Engineer: The target is a putative RNA-binding protein from unclassified Candidatus Methanoperedenaceae: MIGENENLNTSPANQEEMCELKTILVDGERRETLMENTIRIRITGDRIELTDILGERKITDGKIKEINITRQEAIIVK

The starting antibody Fv, with VH and VL each numbered sequentially, is: VH: EVQLLESGGGLVQPGGSLRLSCAASGFTLSRYPTSWVRQAPGKGLEWVSVIAYGENLTYYADSVKGRFTISRDNSKNTLYLQMNSLRAEDTAVYYCTTWVLDDYEPDKQYWGQGTLVTVSS VL: DIVMTQSPLSLPVTPGEPASISCRSSQSAVDRYGIYTFDWYLQKPGQSPQLLIYLVSLRYSGVPDRFSGSGSGTDFTLKISRVEAEDVGVYYCMQDRNGPSTFGQGTKLEIK

Computed backbone of the complex, before any changes:
Amino acid sequence: MIGENENLNTSPANQEEMCELKTILVDGERRETLMENTIRIRITGDRIELTDILGERKITDGKIKEINITRQEAIIVK
Amino acid sequence: EVQLLESGGGLVQPGGSLRLSCAASGFTLSRYPTSWVRQAPGKGLEWVSVIAYGENLTYYADSVKGRFTISRDNSKNTLYLQMNSLRAEDTAVYYCTTWVLDDYEPDKQYWGQGTLVTVSS
Amino acid sequence: DIVMTQSPLSLPVTPGEPASISCRSSQSAVDRYGIYTFDWYLQKPGQSPQLLIYLVSLRYSGVPDRFSGSGSGTDFTLKISRVEAEDVGVYYCMQDRNGPSTFGQGTKLEIK
């Protein structure tokens, strides 16, 4: 269920649809959502910087295992 | 050159309304989340509102929720803050700010110069 | 909201001497899987805020290496190894873990 903040908006004609990714960390058998609406994943060596649709950022280490656009998911493994 | 320029501040009576503008140049505003931050005279910084990248999802500080509305006009590359039911405690310099995400490091953070809103009888 | 508590609130410093500013958050900016936003800003007199350190310890572009950030859990520190005259202003810590950003009260750094 998608939570709404302050405004409920309908898409106007010609509005871009944006692709946001749910970023999930897999560490052994543990799975944790690191970020629900990731708009940028930047990789520098083993460092991964996540930025969400509101500008919140998180750094984690690991490797990108999978990006699935149809499921809107990014999987990071430690 | 990236710039953010706020305008629309001024003197207004309690209960009044005012609309602030933040004109962006040198980048496309709708491609990045953009925020309003305010600073009352002699006080610290307070985050007011943010509008999301690419969508009309918005978030507000509890102190302004229901009274303020953040919006964006993509054709004018301009962010707005509509302030209604103004109170004395809304007196502040209002800044707009954003991260501009770079294809290469480093990302840049930009702030406008601020516009003063004074709410007084 | 997450409360950010800075100390000291006023910091007079002799030029060339080190300075240290502490910030405590009411919730951790670090968990077992990563580090959330925790930033330091400087607002020079008459200017807009400017970013110094982001994500706890990363220096923003163009910030001199005499500035460093550190910390974990709820306790974070900004250090200036040798204070210069242009470092005068108010320093703010900021976090953004679960919704709206919150800032500390500010630390006013002055030259003695």
């Amino acid at each position: 269920m998608i939570g709404e903040n302050e405004n409920l908006n309908t898409s106007p004609a010609n509005q871009e649809e944006m692709c946001e990714l749910k970023t999930i960390l897999v560490d052994g058998e543990r799975r944790e959502t690191l970020m629900e609406n990731t708009i940028r994943i930047r990789i520098t060596g083993d460092r991964i910087e996540l930025t969400d649709i509101l500008g919140e950022r998180k750094i984690t280490d690991g490797k990108i295992k999978e990006i699935n656009i149809t499921r809107q998911e990014a999987i990071i493994v430690k | 050159e990236v710039q953010l320029l706020e305008s629309g501040g001024g003197l207004v009576q309690p209960g009044g309304s005012l609309r602030l503008s933040c004109a962006a140049s040198g980048f496309t505003l709708s491609r990045y989340p953009t925020s309003w931050v305010r600073q009352a005279p002699g006080k610290g910084l307070e985050w007011v509102s943010v509008i999301a990248y690419g969508e009309n999802l918005t978030y507000y500080a509890d102190s302004v929720k229901g009274r303020f509305t953040i919006s964006r006009d993509n054709s004018k590359n301009t962010l707005y803050l509509q302030m209604n039911s103004l109170r004395a405690e809304d007196t502040a310099v209002y800044y707009c700010t954003t991260w501009v995400l770079d294809d290469y490091e480093p990302d840049k953070q930009y702030w406008g110069q601020g516009t003063l809103v004074t709410v007084s009888s | 909201d997450i409360v950010m508590t800075q100390s000291p609130l006023s910091l007079p410093v002799t030029p060339g001497e080190p300075a240290s500013i502490s910030c405590r958050s009411s919730q951790s900016a670090v968990d077992r899987y990563g580090i959330y936003t925790f930033d330091w800003y400087l607002q020079k007199p008459g200017q807009s805020p400017q970013l110094l350190i982001y994500l706890v310890s990363l220096r923003y572009s163009g910030v001199p290496d005499r500035f460093s950030g550190s910390g974990s859990g709820t306790d974070f520190t900004l250090k200036i190894s040798r204070v210069e005259a242009e470092d005068v202003g108010v320093y703010y810590c900021m976090q953004d873990r679960n919704g709206p950003s919150t800032f500390g009260q500010g630390t006013k750094l002055e030259i003695k």

Analyst: All structures and binding effects here are computed, not measured.

Engineer: I only have budget for mutants that improve binding. Does VH P33A with VH D102S qualify?

Analyst: It qualifies; predicted binding goes up. VH Pro33 rests against target Ile53, Leu54 and Gly55, while the smaller alanine keeps only Leu54. In CDR-H3, VH Asp102 has a backbone hydrogen bond to target Arg42, and serine keeps it and adds one to Arg40. That extra bond may outweigh the lost packing, but the two mutations arrive together, so neither gets sole credit. Both enter the working design.

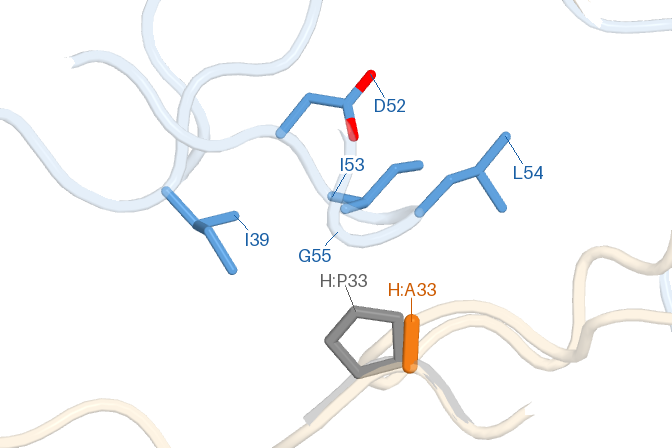
VH P33A is shown with the old side chain in gray, the new one in orange, and target Ile39, Asp52, Ile53, Leu54 and Gly55 in blue. Each close-up shows one of several predicted models, with close polar atoms joined by dashes; the text counts only contacts that most of the models share.

Engineer: Would VH S102W with VH D107S be considered affinity-maturing?

Analyst: No, the pair sharply erodes predicted affinity. VH Asp107 forms salt bridges with target Arg40, Arg42 and Arg57, and VH Ser102 bonds to the same cluster through its backbone. The mutant cannot be placed reliably on the target, so its contacts are unknown. Serine removes the charge that complements those arginines, and tryptophan may crowd the loop; either could be responsible.

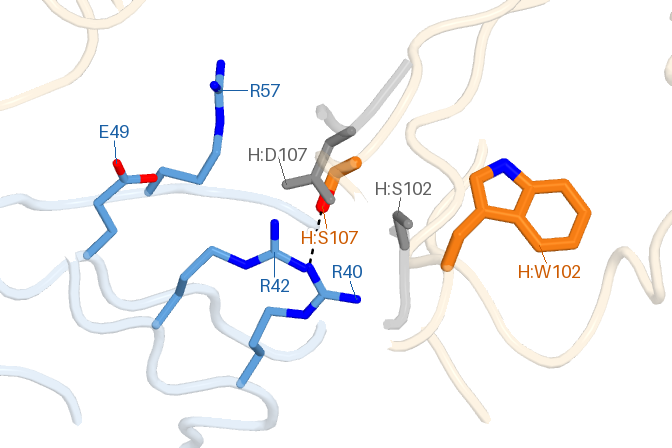
VH D107S and VH S102W are shown with target Arg40, Arg42, Glu49 and Arg57.

Engineer: True or false: VH Y104N with VL G99N strengthens binding.

Analyst: False; modelled binding gets weaker. VH position 104 only grazes target Arg42 with either side chain. VL Gly99, however, has a backbone hydrogen bond to target Glu56, and asparagine holds no lasting contact. The antibody also shifts: VL Ile35 gains packing against target Thr60 but loses its backbone pairing with Ile59, and VL Tyr33 loses its backbone bond to target Thr60. Glycine may permit a CDR-L3 shape that asparagine disturbs.

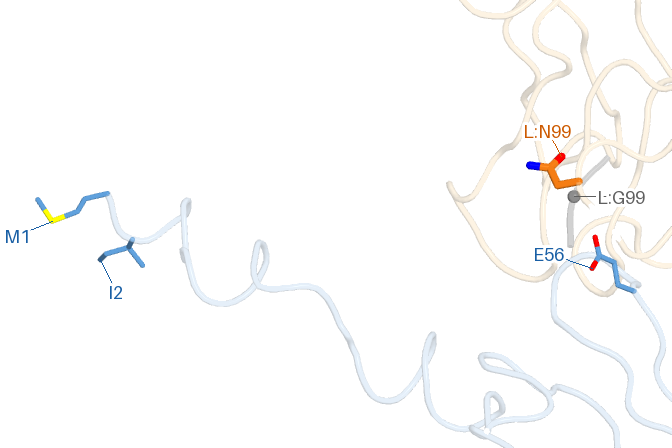
VL G99N is shown with target Met1, Ile2 and Glu56.

Engineer: Would VH W99Y help or hurt the interaction?

Analyst: It is predicted to hurt. VH Trp99 lies against target Arg57. Tyrosine still lies there and even adds a hydrogen bond to it. The broader indole ring probably offers arginine a better surface for stacking and cation–pi attraction, which the new bond does not make up for. Tryptophan stays.

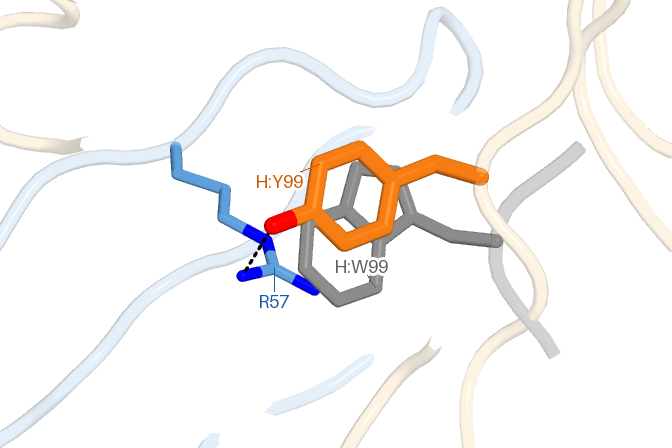
VH W99Y is shown with target Arg57.

Engineer: Give a verdict on VH N56D: tighter, looser, or the same?

Analyst: Looser, by the prediction. Neither asparagine nor aspartate at this CDR-H2 position makes a persistent contact with the target. The losses appear on the other chain, in the backbone bonds from VL Tyr33 to target Thr60 and from VL Ile35 to target Ile59. The local contacts do not explain that distant effect.

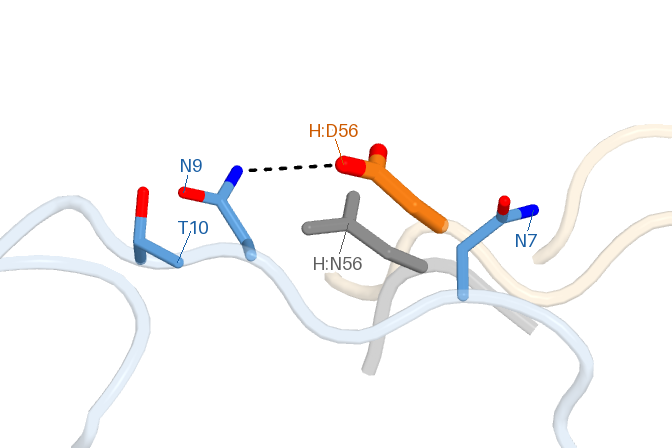
VH N56D is shown with target Asn7, Asn9 and Thr10.

Engineer: Suppose VH Y59Q, VH D107T and VL Y36V were present. Would the antibody become a poorer binder?

Analyst: Yes, a far poorer one is expected. In the working design, VH Tyr59 has no stable target contact, VL Tyr36 leans on target Lys58, and VH Asp107 engages the arginine cluster. No trustworthy bound arrangement emerges for the mutant. This is another large drop that includes losing the charge of VH Asp107, which makes that loss the leading suspect, though the missing aromatic rings could contribute.

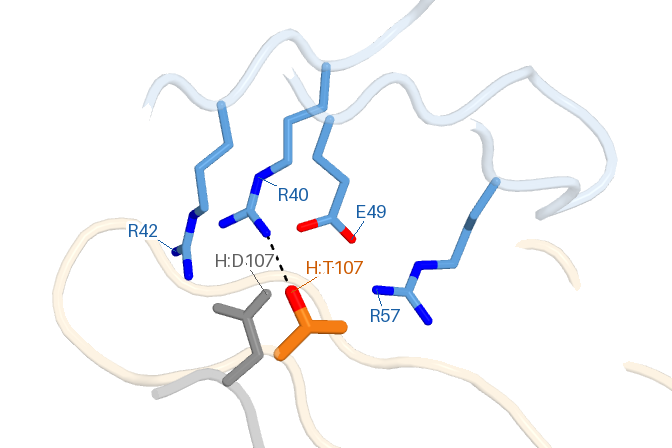
VH D107T is shown with target Arg40, Arg42, Glu49 and Arg57.

Engineer: Does VL Y33D with VL L55F earn a place in my budget?

Analyst: It doesn't; computed binding is flat. VL Tyr33 packs against target Leu25 and Glu32 and hydrogen-bonds to the latter. Aspartate touches target Leu25 and Leu34, keeps the backbone bond to Thr60 and gains a salt bridge with Arg30, but puts a negative charge beside Glu32. At VL position 55, leucine contacts target Arg57 and Ile59, and the larger phenylalanine also reaches Glu49 and Lys58. VH Asp103 gains a backbone bond to target Arg42 as well. Gains and costs may cancel, and neither mutation is kept.

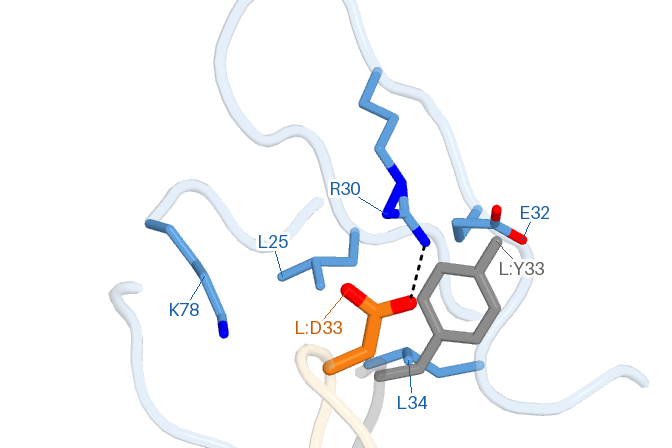
VL Y33D is shown with target Leu25, Arg30, Glu32, Leu34 and Lys78.

Engineer: Would VH Y104S with VL L55F mature affinity?

Analyst: No, predicted affinity stays about level. VH position 104 remains at the fringe of target Arg42. VL Phe55 again extends the leucine's contacts to target Glu49 and Lys58, while VH Ser102 loses its backbone bond to target Arg40. Wider packing brings no net benefit in this combination, so the working design is unchanged.

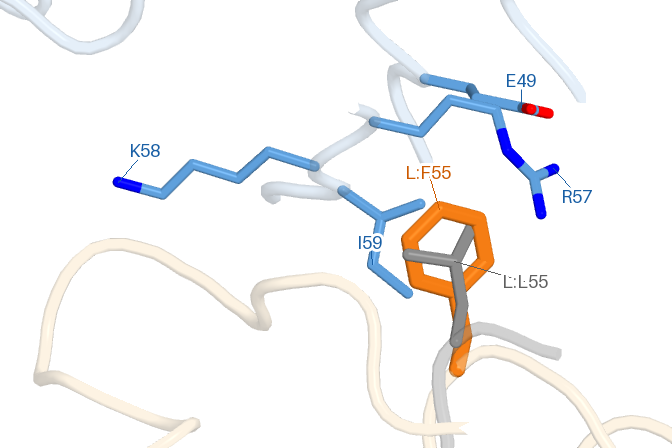
VL L55F is shown with target Glu49, Arg57, Lys58 and Ile59.

Engineer: True or false: VH D107E with VL Y33D strengthens binding.

Analyst: False; binding is predicted to weaken. The mutant's placement is too uncertain to say what becomes of the VH Asp107 salt bridges or the VL Tyr33 contacts with target Leu25, Glu32 and Thr60. Since VL Y33D is tolerated alongside VL L55F, suspicion falls on VH D107E. Glutamate keeps the charge but is one methylene longer, so the target's arginines may need the carboxylate at a particular distance.

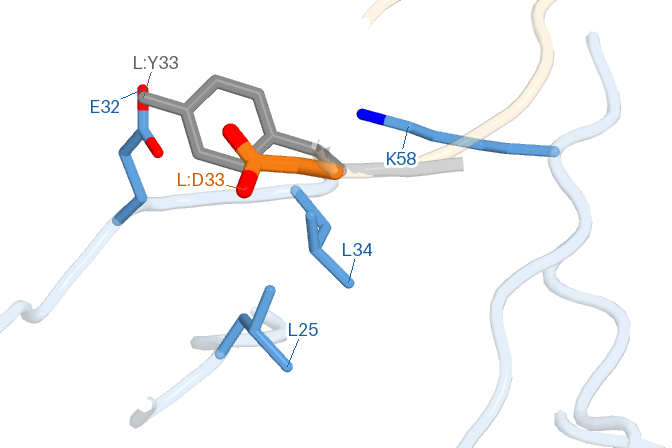
VL Y33D is shown with target Leu25, Glu32, Leu34 and Lys58.

Engineer: Would VH S102D, VL T37H and VL D96N together help or hurt?

Analyst: Hurt, according to the prediction. Restoring VH Asp102 keeps the backbone bonds to target Arg40 and Arg42, and VH Asp103 adds one to the latter. VL Asn96 removes a like-charge pairing with target Glu56, though it now hardly reaches that residue. The clearest loss is at VL Thr37, which hydrogen-bonds to the backbone of target Arg57 through both its backbone and its side chain. Histidine only brushes that arginine and may be too bulky to sit against the strand, although its effect is not isolated.

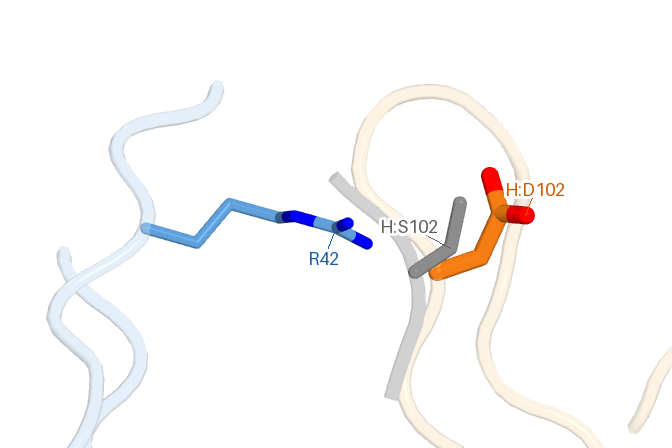
VH S102D is shown with target Arg42.

Engineer: What is the verdict on VH E55R, VL G34V and VL L55F: tighter, looser, or the same?

Analyst: Tighter, as modelled. VH Glu55 sits near target Glu20, acid against acid, whereas arginine forms salt bridges with both Glu20 and Glu6. VL Gly34 scarcely meets target Ile59 and Thr60, while valine makes a hydrophobic contact with target Leu34. VL Phe55 spreads across target Glu49, Arg57, Lys58 and Ile59 as before. Elsewhere, VH Leu57 and VH Tyr59 pick up target Glu6 and Ile2 respectively, VL Asp31 comes near the like-charged target Glu32, and VL Asp96 loses its packing with target Glu56.

Earlier mutants containing VL L55F are neutral, so the charge reversal or the valine seems the likelier source of the gain. All three join the working design.

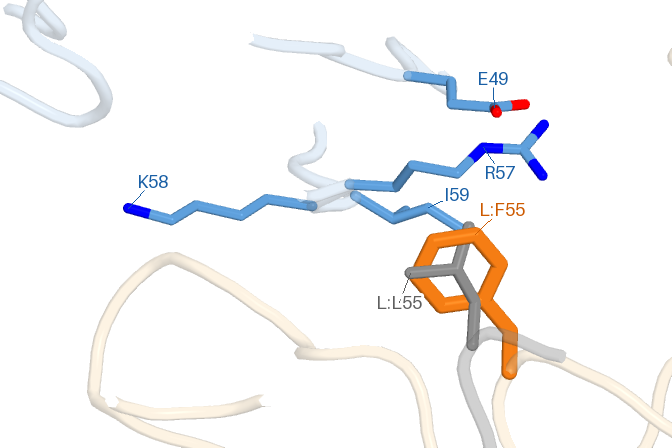
VL L55F is shown with target Glu49, Arg57, Lys58 and Ile59.

Engineer: Suppose VH Y53M, VH T58S and VL R32W were added. Would that make a poorer binder?

Analyst: No, it is expected to be about as good as before. Methionine at VH position 53 preserves the tyrosine's packing with target Ile39 and Ile53 and its backbone pairing with Ile53, suggesting the ring is dispensable. VH Ser58 gives up only faint contacts with target Asn5 and Asn7. VL Trp32 removes a positive charge beside target Arg30 and also covers Leu25, Asp27 and Lys78, while VL Val34 and VL Asn98 gain contacts with target Lys58. The contacts do not explain why this yields no gain. None of the three is carried forward.

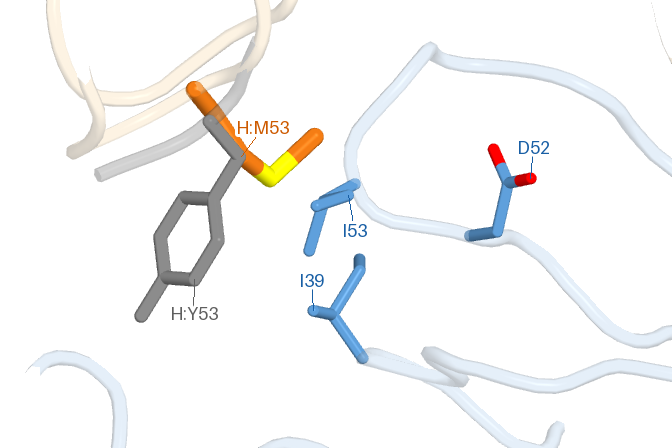
VH Y53M is shown with target Ile39, Asp52 and Ile53.

Engineer: Does VL D96N alone qualify for my budget?

Analyst: It qualifies; computed binding goes up. In the working design, VL Asp96 makes only glancing contact with target Glu56, whereas asparagine settles against it. A neutral amide of similar size can plausibly approach the acid without repulsion. VL Val34 also gains contact with target Lys58, and VH Tyr59 loses target Ile2. The earlier setback involving this mutation therefore probably reflects its companions or the different background. It enters the working design.

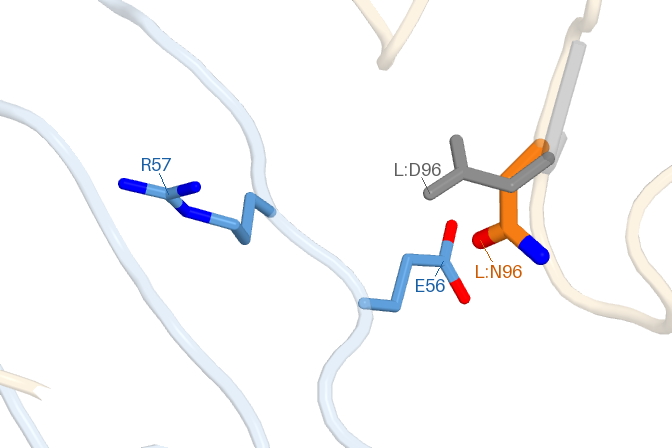
VL D96N is shown with target Glu56 and Arg57.

Engineer: Would VH W99Y, VL T37S and VL N98K count as affinity-maturing?

Analyst: No, they erode predicted affinity. VH Tyr99 largely loses the tryptophan's contact with target Arg57, and VL Ser37 loses the threonine's hydrogen bond to that arginine's backbone. VL Asn98 has a backbone bond to target Glu56 and a hydrogen bond to Lys58, and lysine retains neither. VL Tyr33 gains packing with target Arg30, apparently too little to compensate.

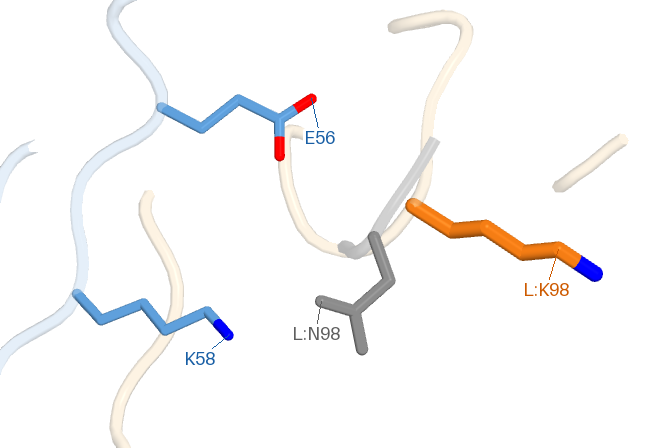
VL N98K is shown with target Glu56 and Lys58.

Engineer: True or false: VL T37S with VL N98K, leaving VH Trp99 in place, strengthens binding.

Analyst: False; modelled binding gets weaker. The same bonds to target Glu56, Arg57 and Lys58 disappear, so this pair is unfavorable even without VH W99Y. Threonine's methyl group may hold its hydroxyl in position better than serine can, and VL Lys98 may be repelled by target Lys58. Their separate shares remain unknown, and neither is kept.

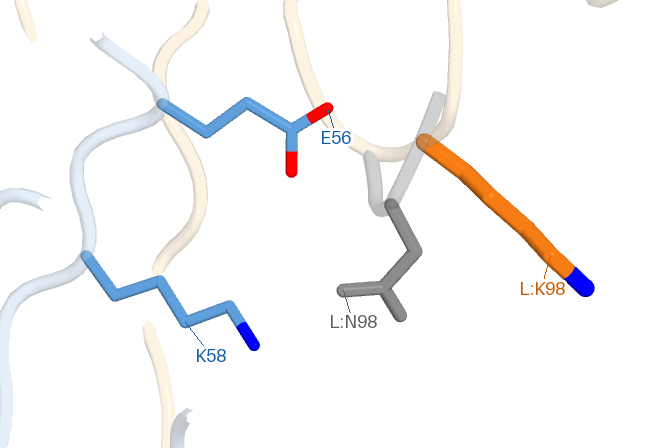
VL N98K is shown with target Glu56 and Lys58.

Engineer: Which design is best overall?

Analyst: It is the working design with VH P33A, E55R and D102S and VL G34V, L55F and D96N. It is predicted to bind far better than the start, and its interface is modelled with confidence. Its sequence is: VH: EVQLLESGGGLVQPGGSLRLSCAASGFTLSRYATSWVRQAPGKGLEWVSVIAYGRNLTYYADSVKGRFTISRDNSKNTLYLQMNSLRAEDTAVYYCTTWVLSDYEPDKQYWGQGTLVTVSS VL: DIVMTQSPLSLPVTPGEPASISCRSSQSAVDRYVIYTFDWYLQKPGQSPQLLIYFVSLRYSGVPDRFSGSGSGTDFTLKISRVEAEDVGVYYCMQNRNGPSTFGQGTKLEIK

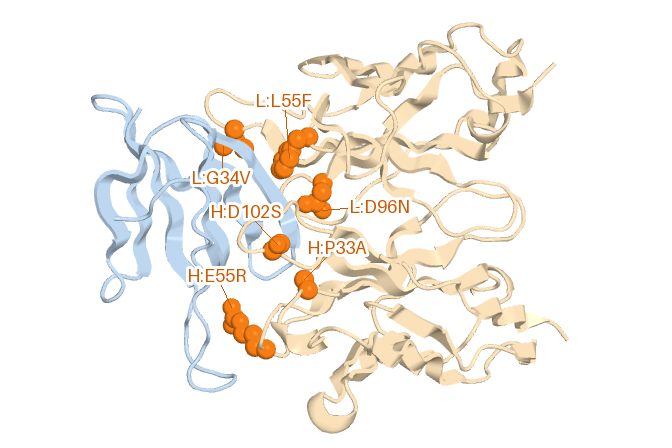
The whole final complex is shown with the target in pale blue, the antibody in pale orange, and side chains that differ from the start as orange spheres.

Engineer: What does this target want from a binder?

Analyst: The predictions favor a short acid at VH position 107, facing target Arg40, Arg42 and Arg57. Every mutant replacing that aspartate fares worse, although each carries other mutations too. Around it, they favor VH Trp99 against target Arg57 and a CDR-H3 backbone able to bond to the other two arginines, as with VH Ser102.

Along the target strand from Glu56 to Thr60, they favor preserving the hydrogen bonds of VL Tyr33, Ile35, Thr37 and Asn98, with glycine at VL position 99 and neutral asparagine at VL position 96. A positive VH Arg55 near target Glu20, a small VH Ala33, and hydrophobic VL Val34 and Phe55 are supported only as parts of combinations. Against target Ile39 and Ile53, either tyrosine or methionine appears to serve at VH position 53.

The predictions argue against an acid at VH position 56 or VL position 96, a smaller ring at VH position 99, and combinations that replace VL Thr37 or put lysine beside target Lys58. Added contacts alone do not reliably improve predicted binding, so the arginine cluster's partners and the strand's hydrogen bonds deserve protection first.